Scientist: The target is a bacterial polymerase beta nucleotidyltransferase domain-containing protein.

Target sequence: MTEEVLESIAQRIARAFQPEKVILFGSYASGMPTPDSDVDILVIMETALRPPERDLIVSDLFRPRPCPMDILVYTPQEVQEQLRKRDPFIAEVLRTGRVLYAQK

Starting minibinder sequence: MELYSAEEARRRYQREIRIKVLALRILLKELDSLPREVRELIEGYLRNAPKYQGEENYHQERRAFWRIKQALRRAGLYREFRRLARRVARRLQ

Here is the predicted structure of the unmutated complex.
């Protein structure tokens, strides 16, 4: 049941935006969700949009929302820059997250 | 309607930050016995909050808040934070 919802979310993002990756992280990826947990999703995609605009357009695919969701959108270049700076947040998401969709 | 402007997106982002700030301030005020790590993370976020209003600190804000969220979960306080944030959002309309 929950797995089907997660796959549906990833497929919808994939169809709309052709991202490089959609990564689940946080409590749903670790297997310890509660009724109040967010579905935490990192979308990695090329875009010229500024960060608030990205968050808005991806979030609006899900109206009405199927569950509480927290969606972050980074470009591949932004991910690489955070890794180069040794940012622990992105490194942790990539290390512990679950890839729901990836481009070939 | 799917029409977005850069200004509307910025206003919605700034509203999100304001909701987080107010809910975290309420949490600090109303709970006498926050674990030290939680208190320190929240106080740090609140000190940087003026910078988070601009999108140039987007990645820093996302990292900082994600750490707070995990600390609140470990302390059993994330549900209470969510409740406060929803209450704040209704007041700000």
């Amino acid at each position: 049941m929950t797995e089907e919802v997660l796959e549906s979310i990833a497929q919808r993002i994939a169809r709309a935006f052709q991202p490089e990756k959609v990564i689940l992280f946080g409590s749903y990826a670790s297997g310890m969700p509660t009724p109040d947990s967010d579905v935490d999703i990192l979308v990695i995609m090329e875009t010229a949009l500024r960060p608030p605009e990205r968050d808005l357009i991806v979030s609006d695919l899900f109206r009405p929302r199927p569950c509480p969701m927290d969606i972050l959108v980074y470009t591949p270049q932004e991910v690489q820059e955070q890794l180069r700076k040794r940012d622990p947040f992105i490194a942790e998401v990539l290390r512990t997250g679950r890839v729901l969709y990836a481009q070939k | 309607m799917e029409l977005y402007s850069a200004e509307e997106a910025r206003r919605r982002y700034q509203r999100e930050i304001r909701i987080k700030v107010l809910a975290l301030r309420i949490l600090l005020k109303e709970l006498d016995s926050l674990p030290r790590e939680v208190r320190e993370l929240i106080e740090g976020y609140l000190r940087n909050a003026p910078k988070y209003q601009g999108e140039e600190n987007y990645h820093q804000e996302r990292r900082a808040f994600w750490r707070i969220k995990q600390a609140l979960r470990r302390a059993g306080l994330y549900r209470e934070f969510r409740r406060l944030a929803r209450r704040v959002a209704r007041r700000l309309q």

Colleague: All structures and binding effects here are computed, not measured.

Scientist: With the starting binder as our reference, would the W66N, R73T variant bind better or worse?

Colleague: About the same, by prediction, so the reference stays. In binder helix 3, asparagine keeps tryptophan's contact with target F89 but loses F25, while threonine drops arginine's hydrogen bond to target S37. Neither large side chain seems essential here.

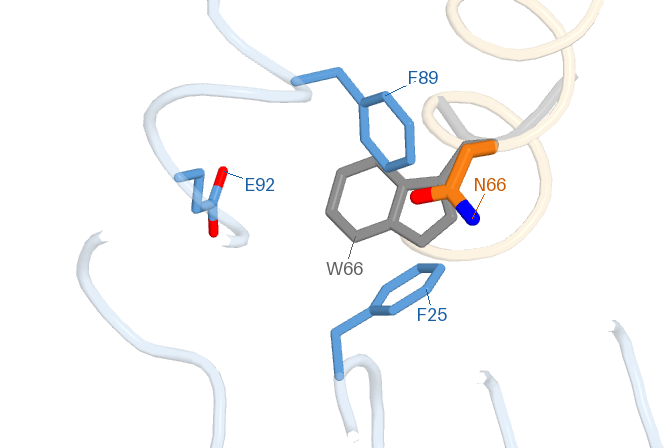
W66N beside target F25 and F89, with the old side chain gray, the new one orange and target residues blue. These views use one predicted model apiece and draw its polar contacts as dashes; the description keeps to bonds found in a majority of the models.

Scientist: What do Y4F and R79F do to affinity?

Colleague: Predicted affinity holds steady. In the binder's opening loop, F4 still lies against target L56 and I57 but lacks the hydroxyl for bonding to D60. In helix 4, F79 touches target D36 without the former salt bridge. The remaining packing may suffice.

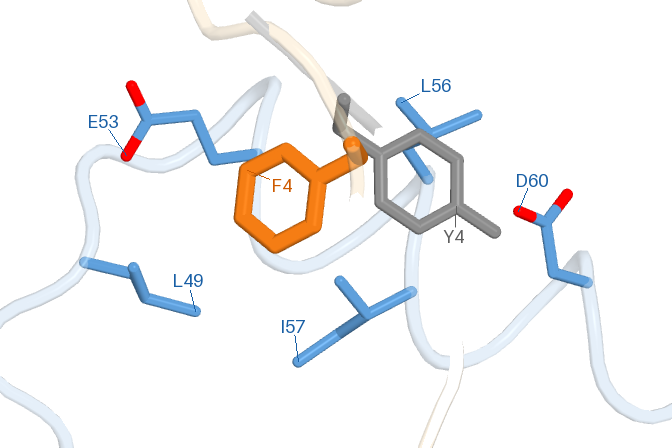
Y4F near target E53, L56, I57 and D60.

Scientist: I only have budget for improvements. Does M1R with Y58K qualify?

Colleague: It doesn't; predicted binding drops sharply. Binder M1 has no stable contact in the reference, whereas Y58, in helix 3, rests on target P51 and hydrogen-bonds to D55. Losing that ring is a plausible cause, but the variant can't be placed reliably on the target, so its contacts are unknown.

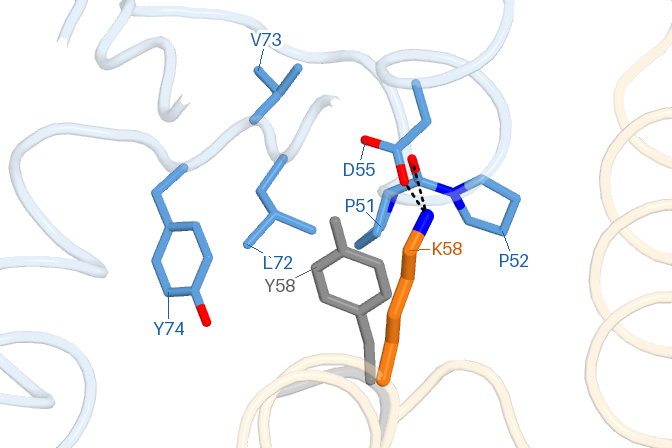
Y58K with target P51, P52, D55 and Y74.

Scientist: Is H59Q with R73T predicted to improve on the reference?

Colleague: No, they are roughly equal. Q59, in binder helix 3, stays against target Y74, leaves E78 and hydrogen-bonds to Q82. Threonine again loses the bond to target S37. It looks like an even trade.

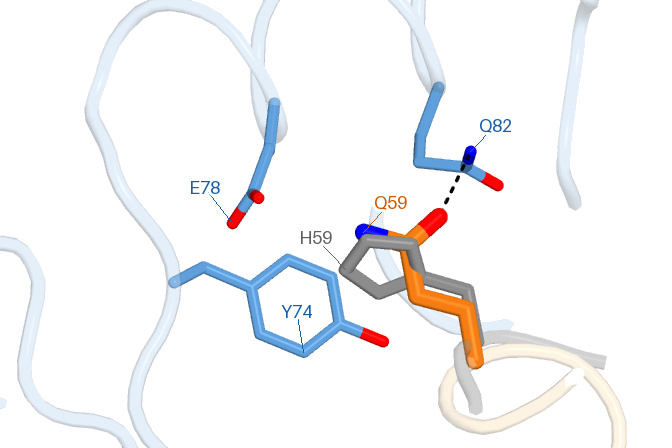
H59Q beside target Y74, E78 and Q82.

Scientist: Pick the word for binding with W66I and R73S: stronger or weaker?

Colleague: Neither; it is modelled as about equal. Isoleucine keeps target F25 and F89 and adds L72, so a smaller hydrophobic group can apparently cover this patch. Serine gives up the bond to target S37 and only grazes T34.

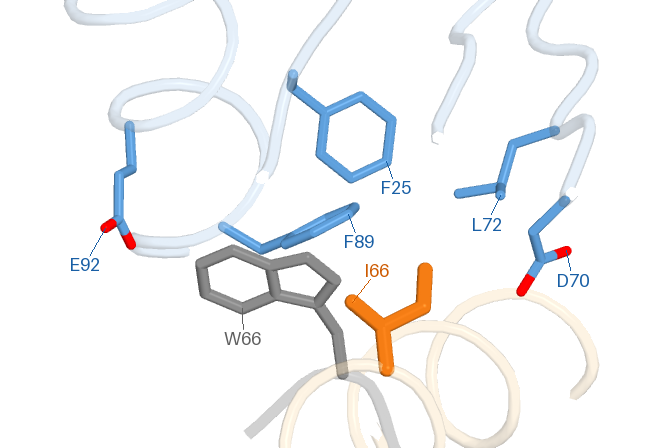
W66I among target F25, L72 and F89.

Scientist: Would the E2R, R67F variant bind better or worse than the reference?

Colleague: Better, by prediction, and it becomes the reference. In the opening loop, R2 brushes target I57 and D60, where glutamate has no lasting contact. In helix 3, R67's light touch on target P88 gives way to a phenylalanine with no steady partner in this model. Replacing a negative charge near target D60 may help, but the contacts explain little, and neither swap is tested alone.

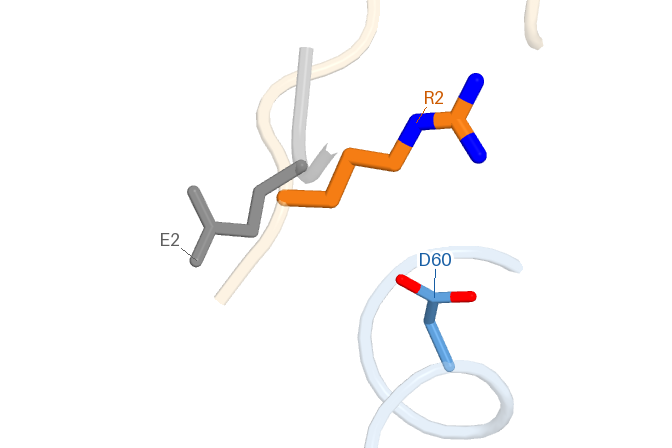
E2R near target D60.

Scientist: What do K69H and Y78N do to this new reference's affinity?

Colleague: They lower predicted affinity. Binder K69, in helix 3, forms salt bridges with target D38, D40 and D70. Histidine, shorter and mostly neutral, offers hydrogen bonds to D38 and D70 instead, probably a poorer match for clustered negative charge. In helix 4, N78 exchanges tyrosine's bond to target D38 for one to the D36 backbone.

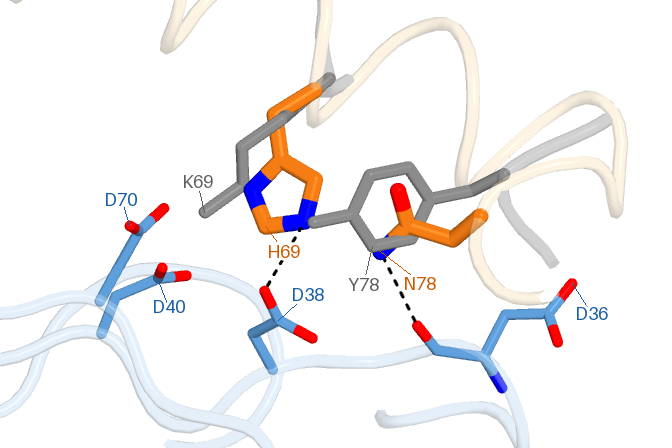
K69H and Y78N with target D36, D38, D40 and D70.

Scientist: Does R2L with Y13A earn a place in my budget?

Colleague: It doesn't; computed binding goes down. Leucine loses arginine's faint contacts with target I57 and D60. In binder helix 1, A13 still meets target P52, though a methyl group offers much less surface than a tyrosine ring. Either the lost charge or the smaller surface could matter.

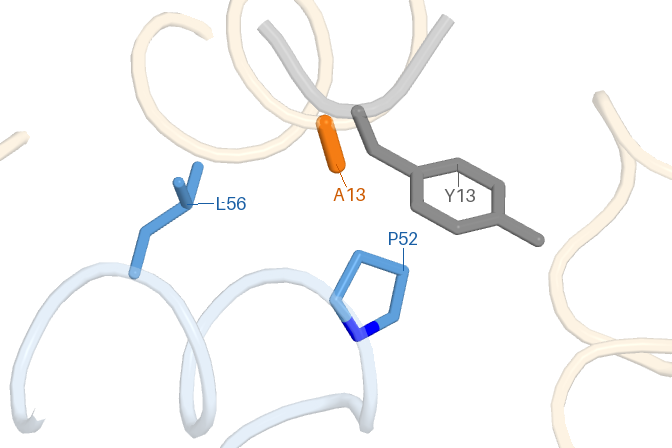
Y13A near target P52 and L56.

Scientist: Is the H59Q, W66Q variant predicted to be an improvement?

Colleague: Yes, and it becomes the reference. Binder Q59 keeps target Y74, reaches P51 and hydrogen-bonds to E78. Q66 retains target F25 and F89 and adds a hydrogen bond to D70, while binder R62 gains links to target D70 and the I71 backbone. Glutamine may suit this border between aromatic and acidic residues because it can both pack and donate hydrogen bonds. H59Q brings no gain alongside R73T, but that doesn't isolate W66Q, so the pair shares the credit.

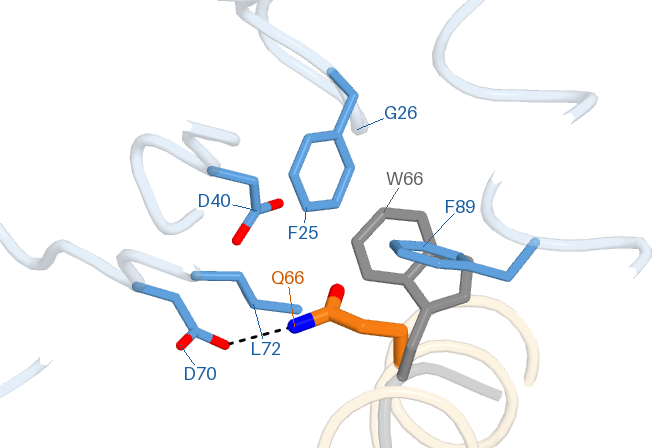
W66Q among target F25, D40, D70 and F89.

Scientist: Stronger or weaker with R2L and Y58R?

Colleague: Much weaker, by prediction. Binder L2 only skims target D60. R58 keeps target P51 and forms a salt bridge with D55, but loses tyrosine's contact with P52. I infer that a matching charge is a poor substitute for a ring against these prolines, though R2L may contribute.

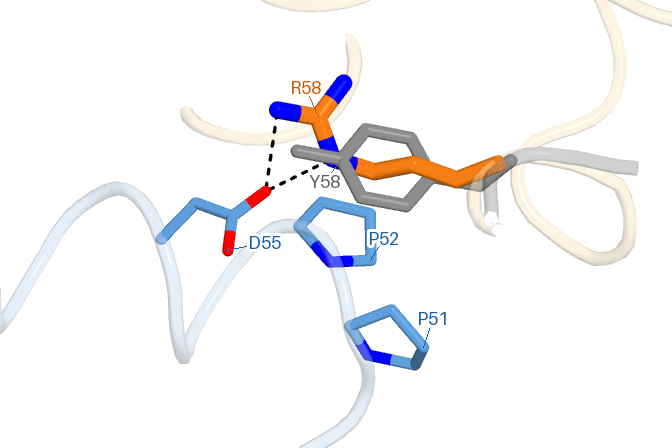
Y58R beside target P51, P52 and D55.

Scientist: Would A6P with I26R bind better or worse?

Colleague: Far worse in the prediction. Both sit in binder helix 1. A6 grazes target R50 and E53, proline grazes only E53, and position 26 has no stable target contact either way. Those contacts hardly explain the drop. The swaps may disturb the binder's fold, which would fit the contacts lost at binder Y58, Q59 and R62.

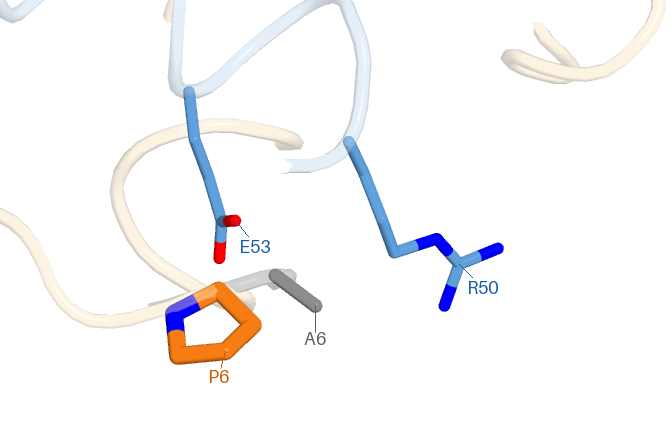
A6P near target R50 and E53.

Scientist: How do Y13H and K69R affect affinity?

Colleague: They are expected to lower it. Binder H13 lets go of target P52. R69 keeps the salt bridges to target D38, D40 and D70, although binder Y78 no longer packs against D38. The missing proline contact or arginine's bulkier tip could be responsible; preserving the charge doesn't protect this variant.

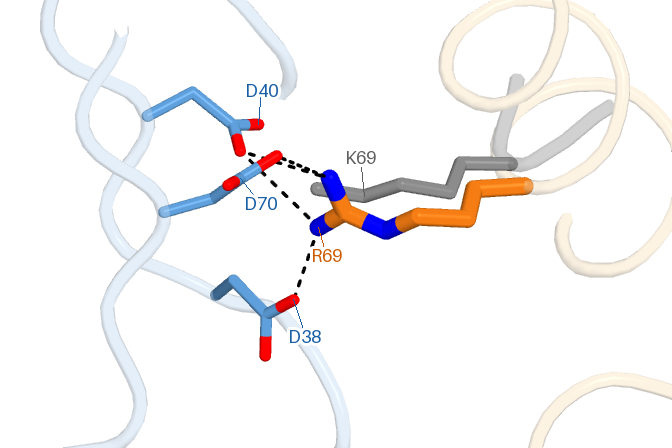
K69R among target D38, D40 and D70.

Scientist: Does M1S with Q53L qualify for the budget?

Colleague: No; predicted binding falls steeply. In this reference, binder M1 lies against target F17 and I57, and small, polar serine loses both. Binder position 53, in helix 2, has no steady target contact before or after. The lost hydrophobic contact may matter, but an indirect effect of Q53L remains possible.

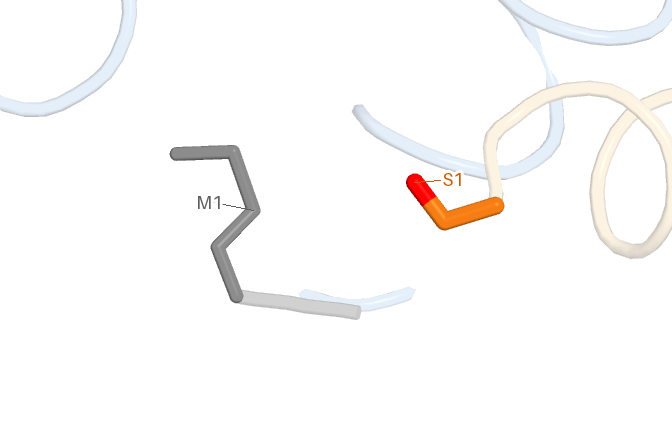
M1S with the old binder laid onto the new pose and no target residue close enough to draw.

Scientist: Is S5V with Q59N predicted to beat the reference?

Colleague: No, it is a large step backward. In the opening loop, V5 sits more firmly against target E53 than serine does, but binder M1 and Y4 lose hydrophobic contacts. N59 keeps target Y74 while losing P51 and the bond to E78. Asparagine is one carbon shorter than glutamine and probably lacks the reach.

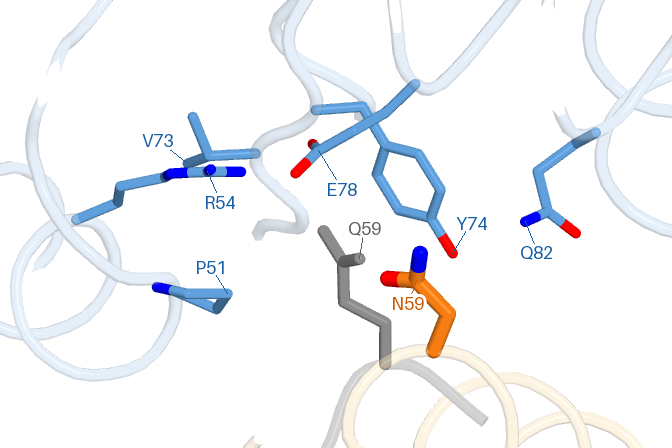
Q59N with target P51, Y74, E78 and Q82.

Scientist: Which word fits K69S with R79F, stronger or weaker?

Colleague: Far weaker, as computed. The swaps remove the charges that pair binder K69 with target D38, D40 and D70, and binder R79 with D36. No dependable bound arrangement emerges, so I can't describe new contacts. Since R79F is tolerated alongside Y4F in the starting binder, K69S is the likelier cause.

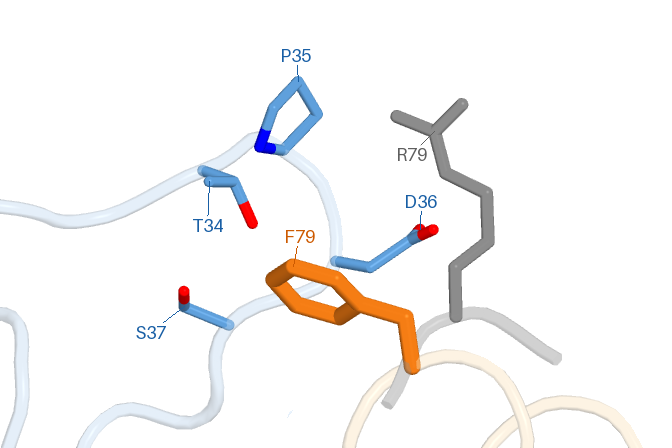
R79F near target T34, P35, D36 and S37.

Scientist: Would the Q66H, R79K variant bind better or worse?

Colleague: Much worse, the prediction says. Binder H66 still touches target F25 and F89 but loses the bond to D70. K79 has a backbone hydrogen bond with target D36 in place of the salt bridge. Other swaps at both positions are tolerated in the starting binder, so these contacts don't fully explain so large a fall.

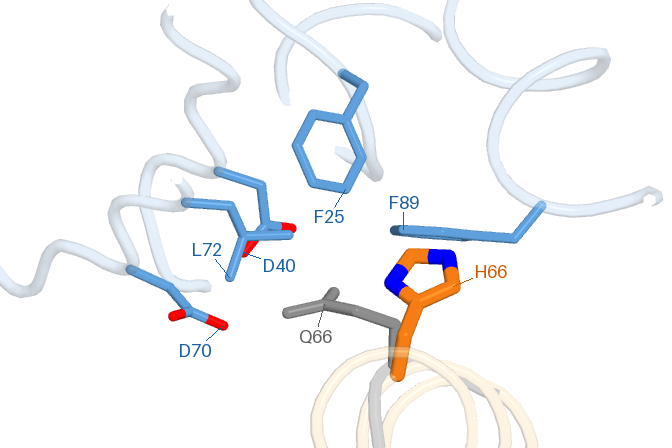
Q66H among target F25, D70, L72 and F89.

Scientist: What happens to affinity with Y4F and Y58W?

Colleague: Predicted affinity drops a long way. Binder F4 loses target I57 and the hydrogen bond to D60. W58 keeps target P51 but meets Y74 and E78 instead of P52 and D55. Given the earlier tolerance of Y4F, I suspect position 58 needs tyrosine's particular size and hydroxyl, beyond simply being aromatic.

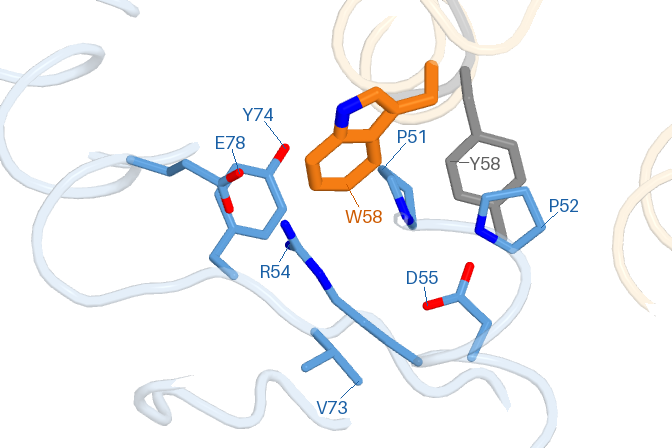
Y58W with target P51, P52, D55, Y74 and E78.

Scientist: Is R2Q with R62G worth my budget?

Colleague: No; modelled binding is far weaker. Binder position 2 remains a glancing contact. R62, in helix 3, forms salt bridges with target D55 and D70, bonds to the I71 backbone and leans on L72, and glycine loses all of that. Glycine also tends to destabilize helices, so R62G probably dominates.

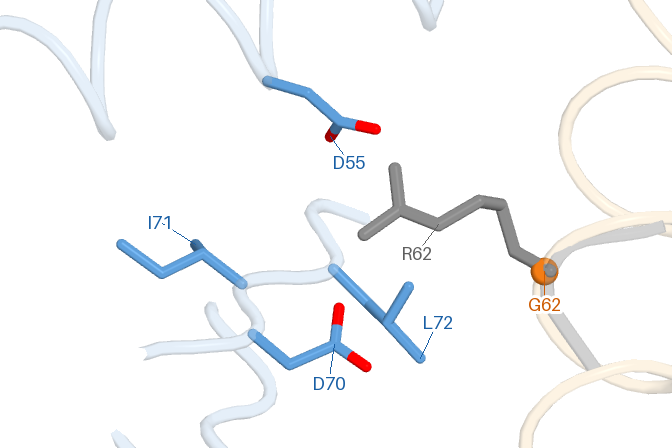
R62G beside target D55, D70, I71 and L72.

Scientist: Is Y4F with Q59N predicted to be an improvement?

Colleague: No, a large setback. Binder F4 keeps target L56 and I57 but loses D60. N59 hydrogen-bonds to target Y74 yet gives up P51 and E78, and binder R62 loses its links to target D70 and I71. Both variants containing Q59N fare badly, which points toward the shorter side chain without isolating it.

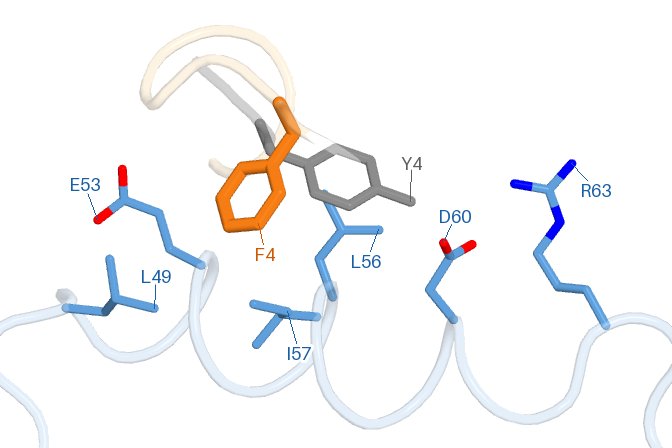
Y4F with target L56, I57, D60 and R63.

Scientist: Which design is best overall?

Colleague: The one carrying E2R, H59Q, W66Q and R67F, which is predicted to bind far better than the start.

Final sequence: MRLYSAEEARRRYQREIRIKVLALRILLKELDSLPREVRELIEGYLRNAPKYQGEENYQQERRAFQFIKQALRRAGLYREFRRLARRVARRLQ

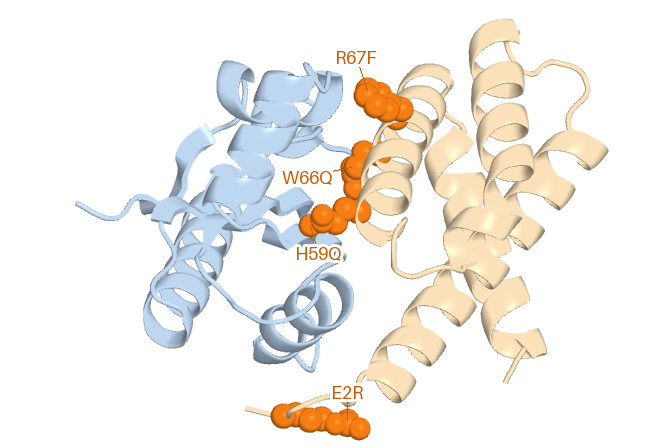
The whole final complex, with the target pale blue, the binder pale orange and side chains that differ from the start as orange spheres.

Scientist: So what does this target want from a binder?

Colleague: The predictions favor a helix 3 that brings positive charge to the target's aspartates: binder R62 for D55 and D70, and binder K69 for D38, D40 and D70. Binder Y78, R79 and R82 add support from helix 4 around target D36 and D38. Tyrosine is favored at binder position 58, against target P51, P52 and D55, as are glutamines at 59 and 66 that both pack and hydrogen-bond.

At the edges, the favored design sets binder M1 and Y4 on the hydrophobic patch of target F17, L56 and I57, binder R2 near target D60, and binder Y13 on target P52. In the final model, binder F67 also rests on target P88 and F89.

Because the swaps come in pairs, each preference is an inference. Still, the predictions argue against replacing binder Y58, R62 or K69, shortening Q59, trimming M1 or Y13, combining Q66H with R79K, or risking helix 1 with A6P and I26R.